# Nanobody design against Pseudonocardia YbaB

The target was the DNA-binding protein YbaB from Pseudonocardia.

Target sequence: MDPRPSRHLTGLPSAPSSSAPTDTSDVRAWLADYRGRMEELRDRAERAQAQLEGLTATASSRDGAVTVTVNGSGALLELRFGSRAEEMPRARLADLVLTLSREAAADASRQVREVVEPVTAAGRAAR

Starting nanobody, numbered sequentially along the chain: DVQLQASGGGSVQAGGSLRLSCVASQNILSLDSMGWYRQVPGSQRERVALIRRDLLLYAGSVEGRFTISRDNAKNSIYLQMNNLKPEDSAVYYCRADKSRAYWGQGTQVTVSS

Predicted complex (target, then binder):
């Protein structure tokens, strides 16, 4: 068995997938794979940014008295009152708006994490 | 374990309506929440609607067009989908939360322009 061909070809069973390569053909293959992973990461990040720009979350009370919509940062975009709100004291309405705003903001934060997490995971894997 | 059976998918033209149903094997009053998710091939599942004891949550992309509801006597939740758009095409999944997440089988919704 010729030890020189075995060292360079199929005999690299322990060649680490992400570590520095050991010969010229391994270097070329590694660089091509690295470039591919970097391009995929960029594409994922661009898609994530577009998703975040349009992200909203809406929370409603079950009786329809109050509906709140926020953007990805939790900033209030829209507040609507239904007919059931006419029966509520102003203090109760205020408390309900605050509660729904917090729930919508929490949901917006969850949505942001779901958009971002795949990109950060892909970034770690690409390294 | 909670078993969930989703149904009601199909094909419609844009502007049309569909109603999805999900029947749970346990009393839905014992669950923390139930909801609807959707998935396009090659993408992650996204939550479209959630119902809890005292509130409803909707994704912004479906707000005003979709309505989640619950029928305790039938142990079911529904998703009324109105003014459907081609981008609503996906496999729709019912989910319930208790000690852990439980998923139903998907039902395909296809909206043609």
């Amino acid at each position: 068995m010729d030890p020189r061909p075995s060292r360079h070809l199929t005999g690299l069973p322990s060649a680490p997938s992400s570590s520095a390569p050991t010969d010229t053909s391994d270097v070329r293959a590694w660089l091509a794979d690295y470039r591919g992973r970097m391009e995929e990461l960029r594409d994922r990040a661009e898609r994530a940014q577009a998703q975040l720009e349009g992200l909203t979350a809406t929370a409603s009370s079950r009786d329809g008295a109050v509906t709140v919509t926020v953007n990805g940062s939790g900033a209030l975009l829209e507040l609507r009152f239904g007919s059931r709100a006419e029966e509520m004291p102003r203090a109760r309405l205020a408390d309900l708006v605050l509660t729904l705003s917090r729930e919508a903001a929490a949901d917006a934060s969850r949505q942001v994490r779901e958009v971002v997490e795949p990109v950060t995971a892909a970034g770690r894997a690409a390294r | 374990d909670v078993q969930l059976q989703a149904s009601g998918g199909g094909s419609v033209q844009a502007g049309g309506s569909l109603r999805l149903s999900c029947v749970a094997s346990q009393n839905i009053l014992s669950l923390d929440s139930m909801g609807w998710y959707r998935q396009v091939p090659g993408s992650q599942r996204e939550r479209v609607a959630l119902i809890r004891r005292d509130l409803l949550l909707y994704a912004g992309s479906v707000e005003g067009r979709f309505t989640i509801s619950r029928d305790n006597a039938k142990n079911s939740i529904y998703l009324q989908m109105n003014n459907l758009k081609p981008e609503d095409s996906a496999v729709y999944y019912c989910r319930a939360d208790k000690s852990r997440a439980y998923w139903g089988q998907g039902t395909q919704v296809t909206v043609s322009s």

All structures and binding outcomes described here were computed, not measured.

## Round 1: I51→W, R52→N, D54→Y

Changing three CDR2 residues together, I51→W, R52→N and D54→Y, was predicted to be deleterious. In the starting design, which served as the baseline, binder R52 formed a salt bridge with target E103. Binder I51 grazed target R62, and binder D54 lay loosely against target S60, S61 and R62.

The variant could not be placed on the target with confidence. Asparagine cannot supply the positive charge of the salt bridge, and two new aromatic rings may have crowded the target's R62 loop, but the effects could not be separated. The baseline was kept.

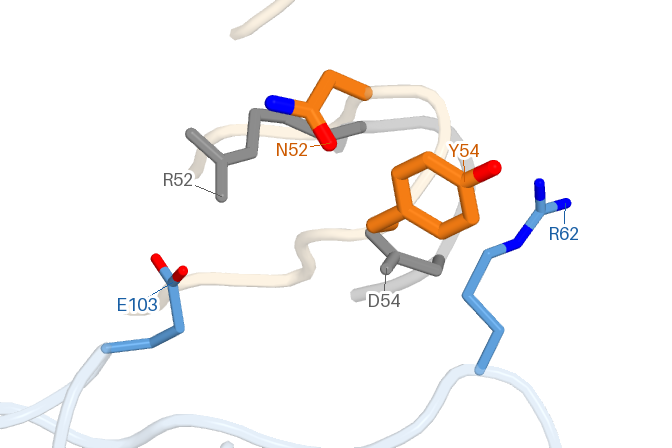
D54→Y and R52→N laid onto the earlier pose near target R62 and E103, with old side chains in gray, new ones in orange and target residues in blue. Dashes in these pictures mark polar contacts in a single prediction; the description keeps to bonds found in a majority of the models.

## Round 2: I51→D, R52→D, L57→R

With I51→D, R52→D and L57→R in CDR2, predicted affinity decreased. No reliable pose emerged, so only the old contacts offered clues. Binder R52 had paired with target E103, and an aspartate there would face a like charge. Binder L57 had rested against target A59 and D107, where a long, charged arginine might fit less well than leucine. The third change put a charge in place of the isoleucine that brushed target R62. None of the three was carried forward.

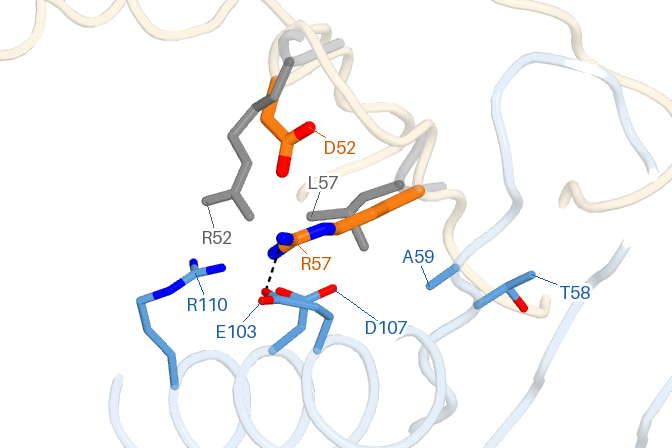
L57→R and R52→D, shown with target T58, A59, E103, D107 and R110.

## Round 3: L29→P

The CDR1 change L29→P was predicted to be neutral. Neither leucine nor proline made lasting contact with the target. Proline restricts the backbone, but the loop apparently accommodated it at this position. The baseline stayed as it was.

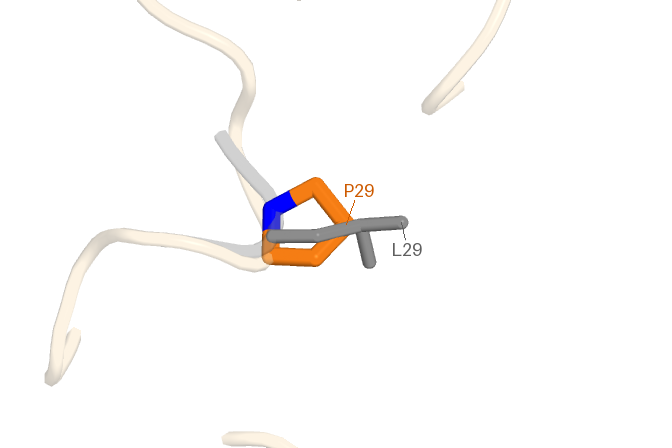
L29→P, with the old binder laid onto the new pose and no target residue close enough to draw.

## Round 4: S30→D, R53→D

The variant carrying S30→D in CDR1 and R53→D in CDR2 outperformed the baseline in silico. Binder position 30 had no persistent target contact before or after. At binder position 53, aspartate kept the backbone hydrogen bond that arginine had made to target R62, and binder R52 gained a backbone hydrogen bond to the same residue.

Removing a positive charge beside target R62 and adding negative charge plausibly made this part of the binder a better electrostatic match. Since the changes came together, neither could be credited alone. Both entered the new baseline.

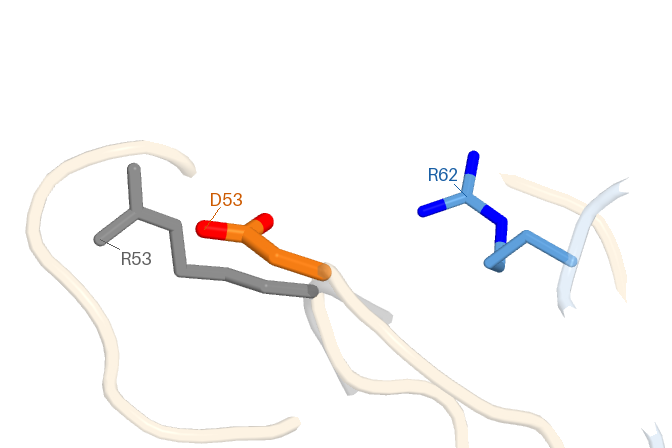
R53→D beside target R62.

## Round 5: R52→W

On its own, the CDR2 change R52→W had a strongly negative predicted effect. Binder R52 had provided the salt bridge to target E103 and a backbone hydrogen bond to target R62. With tryptophan in its place, the model found no dependable binding arrangement.

This single change showed that position 52 was sensitive. A bulky, uncharged ring cannot pair with glutamate as arginine does, so loss of the salt bridge was a likely cause, perhaps compounded by poor fit. Arginine was retained.

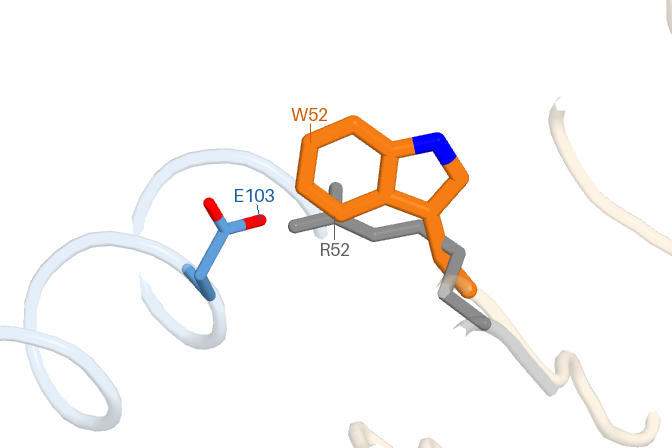
R52→W laid onto the earlier pose, next to target E103.

## Round 6: D53→A, L56→Y, Y58→R

Together, the CDR2 changes D53→A, L56→Y and Y58→R were predicted to be highly deleterious. In the baseline, binder L56 and Y58 made backbone-to-backbone hydrogen bonds with target S60 and T58, respectively, as paired β-strands do. Binder L56 also leaned on target R62, to which binder D53 made a backbone hydrogen bond.

The variant's position on the target was uncertain. Backbone bonds do not require a particular side chain, but they do require close alignment, which a larger residue at 56 or a charged one at 58 could have disturbed. All three changes were dropped.

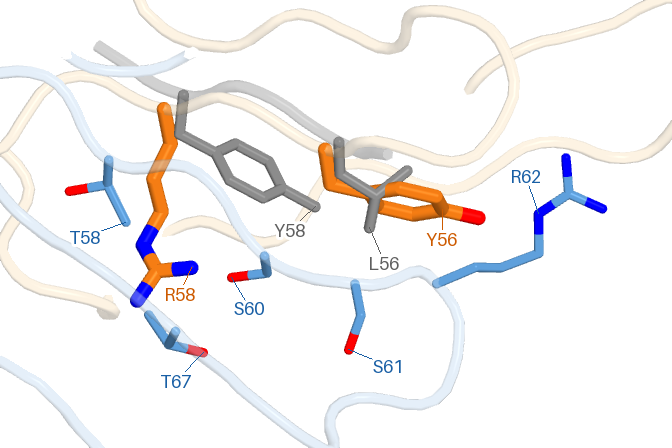
L56→Y and Y58→R, shown with target T58, S60, S61, R62 and T67.

## Round 7: R52→G, D53→Y

Predicted affinity decreased sharply with R52→G and D53→Y in CDR2. Both original residues had made backbone hydrogen bonds to target R62, and binder R52 had also bridged to target E103. No credible pose remained. Glycine removed the charged side chain altogether, which fitted the reading of round 5, although the tyrosine may have contributed. The baseline did not change.

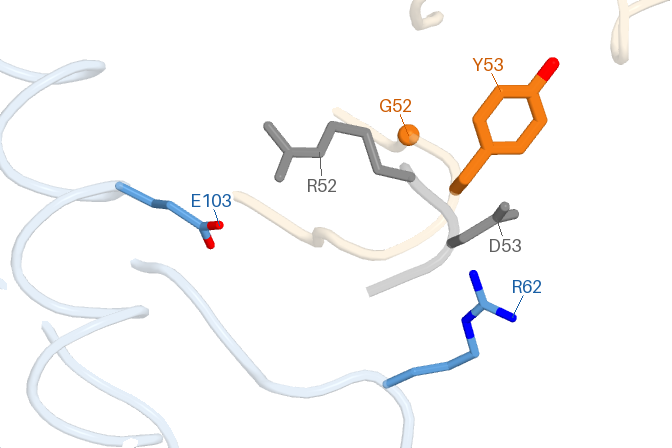
R52→G and D53→Y near target R62 and E103.

## Round 8: Y58→S

The single CDR2 change Y58→S underperformed in silico. Binder Y58 had hydrogen-bonded to target T58 from backbone to backbone, a bond serine could in principle also make, yet the variant could not be confidently positioned.

The contacts therefore did not explain the result. One possibility was that the aromatic ring supported the binder's own strand and held its backbone ready to pair. Tyrosine stayed.

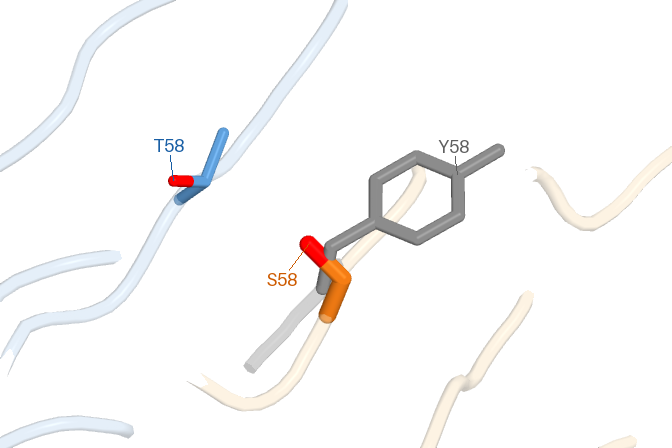
Binder Y58→S beside target T58.

## Round 9: L55→I

The CDR2 change L55→I was predicted to be strongly beneficial. Leucine had packed against target E103, whereas isoleucine reached both L100 and E103 on that helix. The neighboring contacts also shifted. Binder D54 gained a backbone-to-backbone hydrogen bond and a salt bridge with target R62, while binder R52 and D53 gave up their backbone bonds to it.

Isoleucine has the same size as leucine but branches closer to the backbone and favors extended conformations. That shape may have seated CDR2 better between the target's helix and its R62 loop. This variant became the baseline.

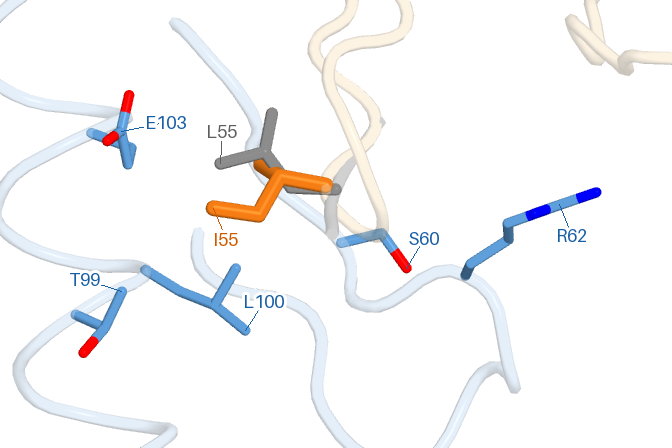
L55→I among target S60, R62, T99, L100 and E103.

## Round 10: I55→V, L56→G

Pairing I55→V with L56→G in CDR2 gave a large negative predicted effect. Binder I55 had sat against target L100 and E103, while binder L56 had bonded to the backbone of target S60 and packed against target R62. The variant had no well-supported pose.

Valine keeps isoleucine's branching but is shorter, and glycine removes side-chain packing while loosening the backbone. Either could have undermined this stretch, so valine itself remained an open question. Neither change was kept.

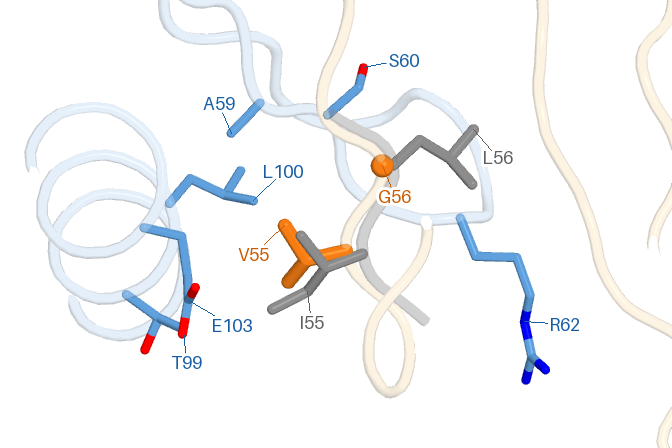
I55→V and L56→G, shown with target A59, S60, R62, T99, L100 and E103.

## Round 11: I28→L, L31→A, I55→L

A variant with I28→L and L31→A in CDR1 and I55→L in CDR2 underperformed by a wide margin in silico. Neither CDR1 position held a stable target contact in either design. The restored leucine at binder position 55 still touched target L100 and E103, but binder D54 lost its salt bridge with target R62, and binder D53 regained a backbone hydrogen bond to that residue.

This partly reversed the rearrangement of round 9, suggesting that isoleucine's advantage lay in positioning its neighbors more than in simply reaching target L100. The CDR1 changes could also have altered the binder's internal packing. The baseline was retained.

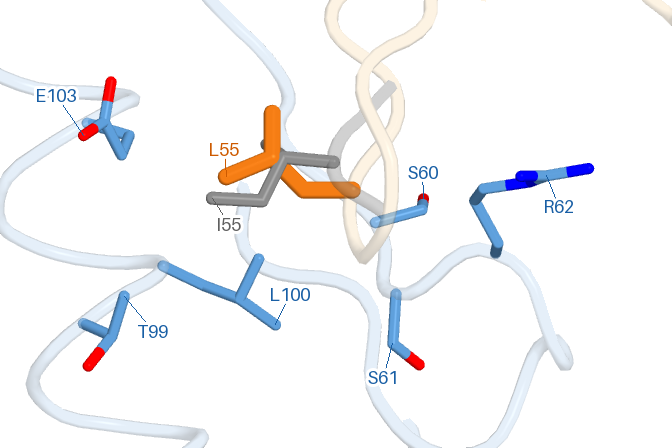
I55→L among target S60, S61, R62, T99, L100 and E103.

## Round 12: D32→H

Predicted affinity was essentially unchanged by D32→H in CDR1. Neither residue engaged the target consistently, which probably explained why trading an acid for a largely uncharged ring mattered so little. The change was not adopted.

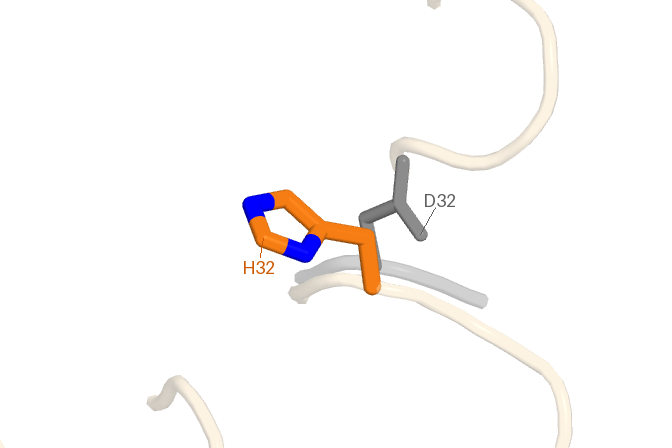
D32→H, with no target residue near enough to draw.

## Round 13: L57→M

The predicted effect of L57→M in CDR2 was negative. In this baseline, binder L57 packed against A59 on the target's strand and E103 on its helix. Methionine kept both contacts and extended to target D107.

The wider reach brought no predicted benefit, and the contacts alone did not show why. A flexible methionine may have filled the space between strand and helix less snugly than the compact leucine, which was kept.

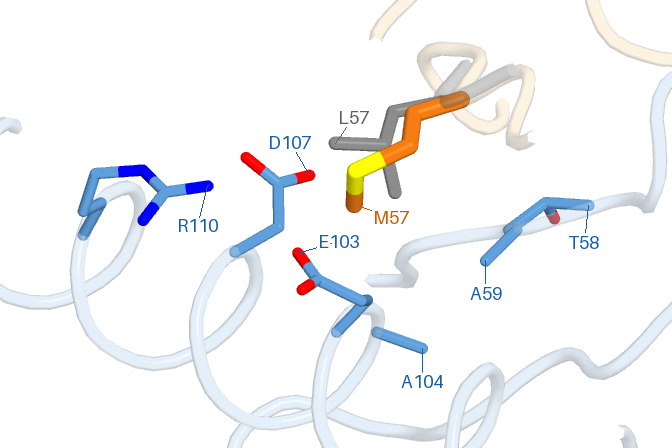
L57→M, shown with target T58, A59, E103, A104, D107 and R110.

## Round 14: I51→Y, I55→L, L57→F

The CDR2 combination of I51→Y, I55→L and L57→F was predicted to be deleterious. Tyrosine at binder position 51 packed against target R62, as isoleucine did in the baseline, and leucine at 55 still met target L100 and E103. Phenylalanine at 57 added target D107 to the existing contacts with A59 and E103.

No lost contact accounted for the result. The return to leucine at 55 was a reasonable suspect given round 9, and phenylalanine resembled methionine in reaching further within a less favorable design. The baseline stood.

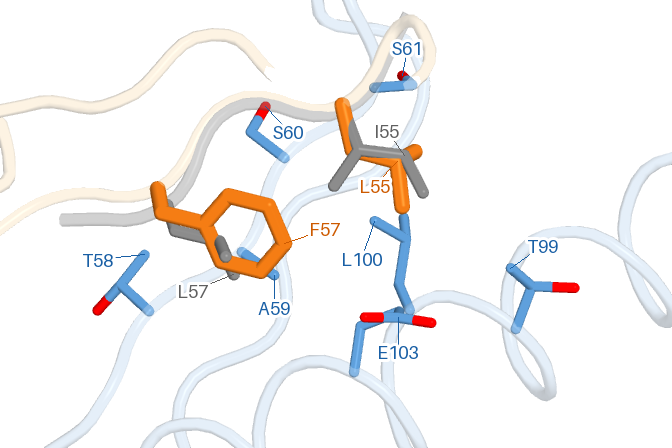
L57→F and I55→L, shown with target T58, A59, S60, S61, T99, L100 and E103.

## Round 15: L29→P, D53→G, K98→L

Predicted affinity increased with L29→P in CDR1, D53→G in CDR2 and K98→L in CDR3. Binder positions 29 and 98 made no sustained target contact before or after, and position 53 only skimmed target R62 as either residue.

The differences appeared elsewhere. Binder D30, introduced in round 4, formed a salt bridge with target R62, while binder D54 lost its own. Binder framework residue R70, previously a like charge close to target R62, now made a backbone hydrogen bond to it instead. Glycine and proline may have reshaped the loops to allow this, but no change was isolated here, and L29→P had been neutral alone on an earlier baseline. All three were carried forward.

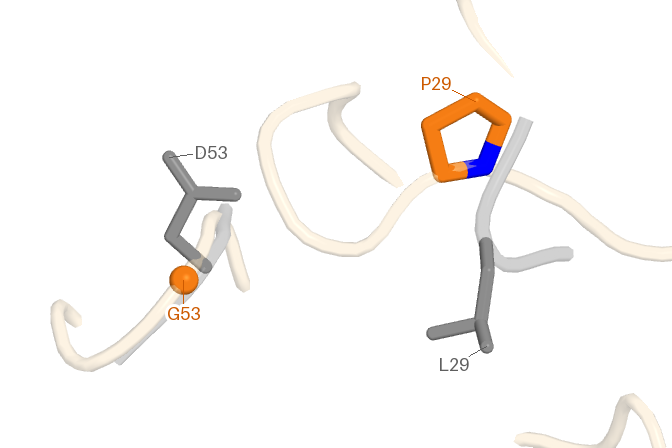
D53→G and L29→P, with no target residue close enough to be drawn.

## Round 16: I51→L, R52→G

The CDR2 changes I51→L and R52→G were predicted to be severely deleterious. Binder I51 had packed against target R62, and binder R52 had maintained its salt bridge with target E103. The modelled complex no longer had a trustworthy pose.

Every variant that replaced R52 had ended this way, making the missing arginine the likelier cause. Still, round 9 had shown that exchanging isoleucine and leucine could matter greatly. Both changes were discarded.

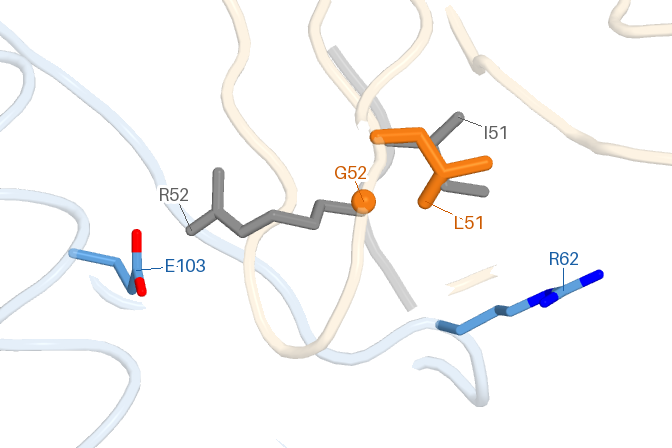
I51→L and R52→G laid onto the earlier pose, near target R62 and E103.

## Round 17: Y58→F

The CDR2 change Y58→F performed on a par with the baseline in silico. Phenylalanine preserved the backbone-to-backbone hydrogen bond with target T58. Set beside the serine of round 8, this suggested that the ring mattered and its hydroxyl was dispensable. The baseline kept tyrosine.

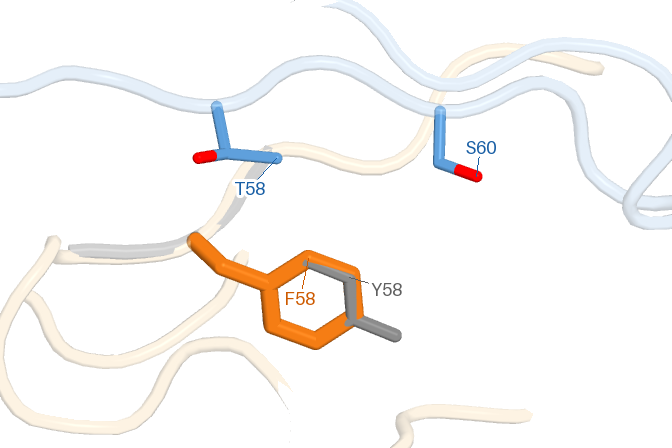
Binder Y58→F beside target T58 and S60.

## The final design

The best design came from round 15 and carried L29→P, S30→D, D53→G, L55→I and K98→L. It far outperformed the starting nanobody in silico, and its interface was predicted with confidence.

Final sequence: DVQLQASGGGSVQAGGSLRLSCVASQNIPDLDSMGWYRQVPGSQRERVALIRGDILLYAGSVEGRFTISRDNAKNSIYLQMNNLKPEDSAVYYCRADLSRAYWGQGTQVTVSS

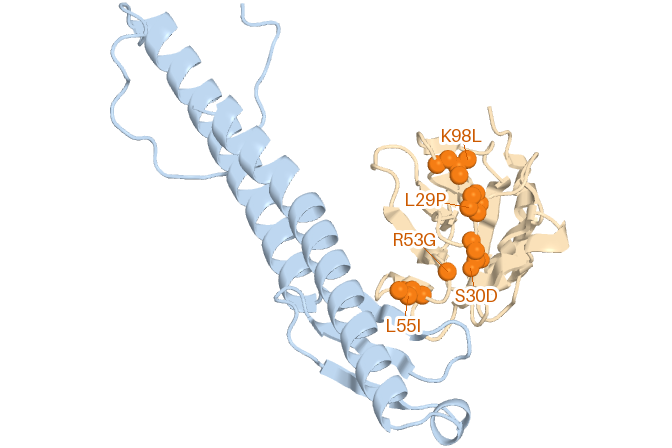
The final complex, with the target in pale blue, the binder in pale orange and the side chains that differ from the start as orange spheres.

## What the target wanted from a binder

The predictions favored an interface carried mainly by CDR2, with binder D54, L56 and Y58 pairing through their backbones with target R62, S60 and T58. Along that stretch, they preferred isoleucine at 55 against target L100 and E103, leucine at 57 against target A59 and E103, and an aromatic ring at 58. Binder I51 and L56 provided aliphatic packing against target R62, although neither was changed alone.

The favored design also matched the target's charges. Binder R52 paired with target E103 and binder D30 with target R62, while position 53 carried no positive charge. In the framework, binder R47 bridged to target D107 despite lying against the like-charged R110, binder E63 bridged to target R80, and binder R70 made a backbone hydrogen bond to target R62. These framework positions were never varied.

The predictions argued against replacing binder R52, returning to leucine at 55, substituting methionine at 57 or shrinking 58 to serine. Combinations that put bulky rings or glycine at 51, 52 or 56 also fared poorly, whereas binder positions 29 and 32 tolerated the changes tried. Overall, the predictions favored a well-aligned CDR2 strand with closely fitting side chains and complementary charges over one that merely touched more of the target.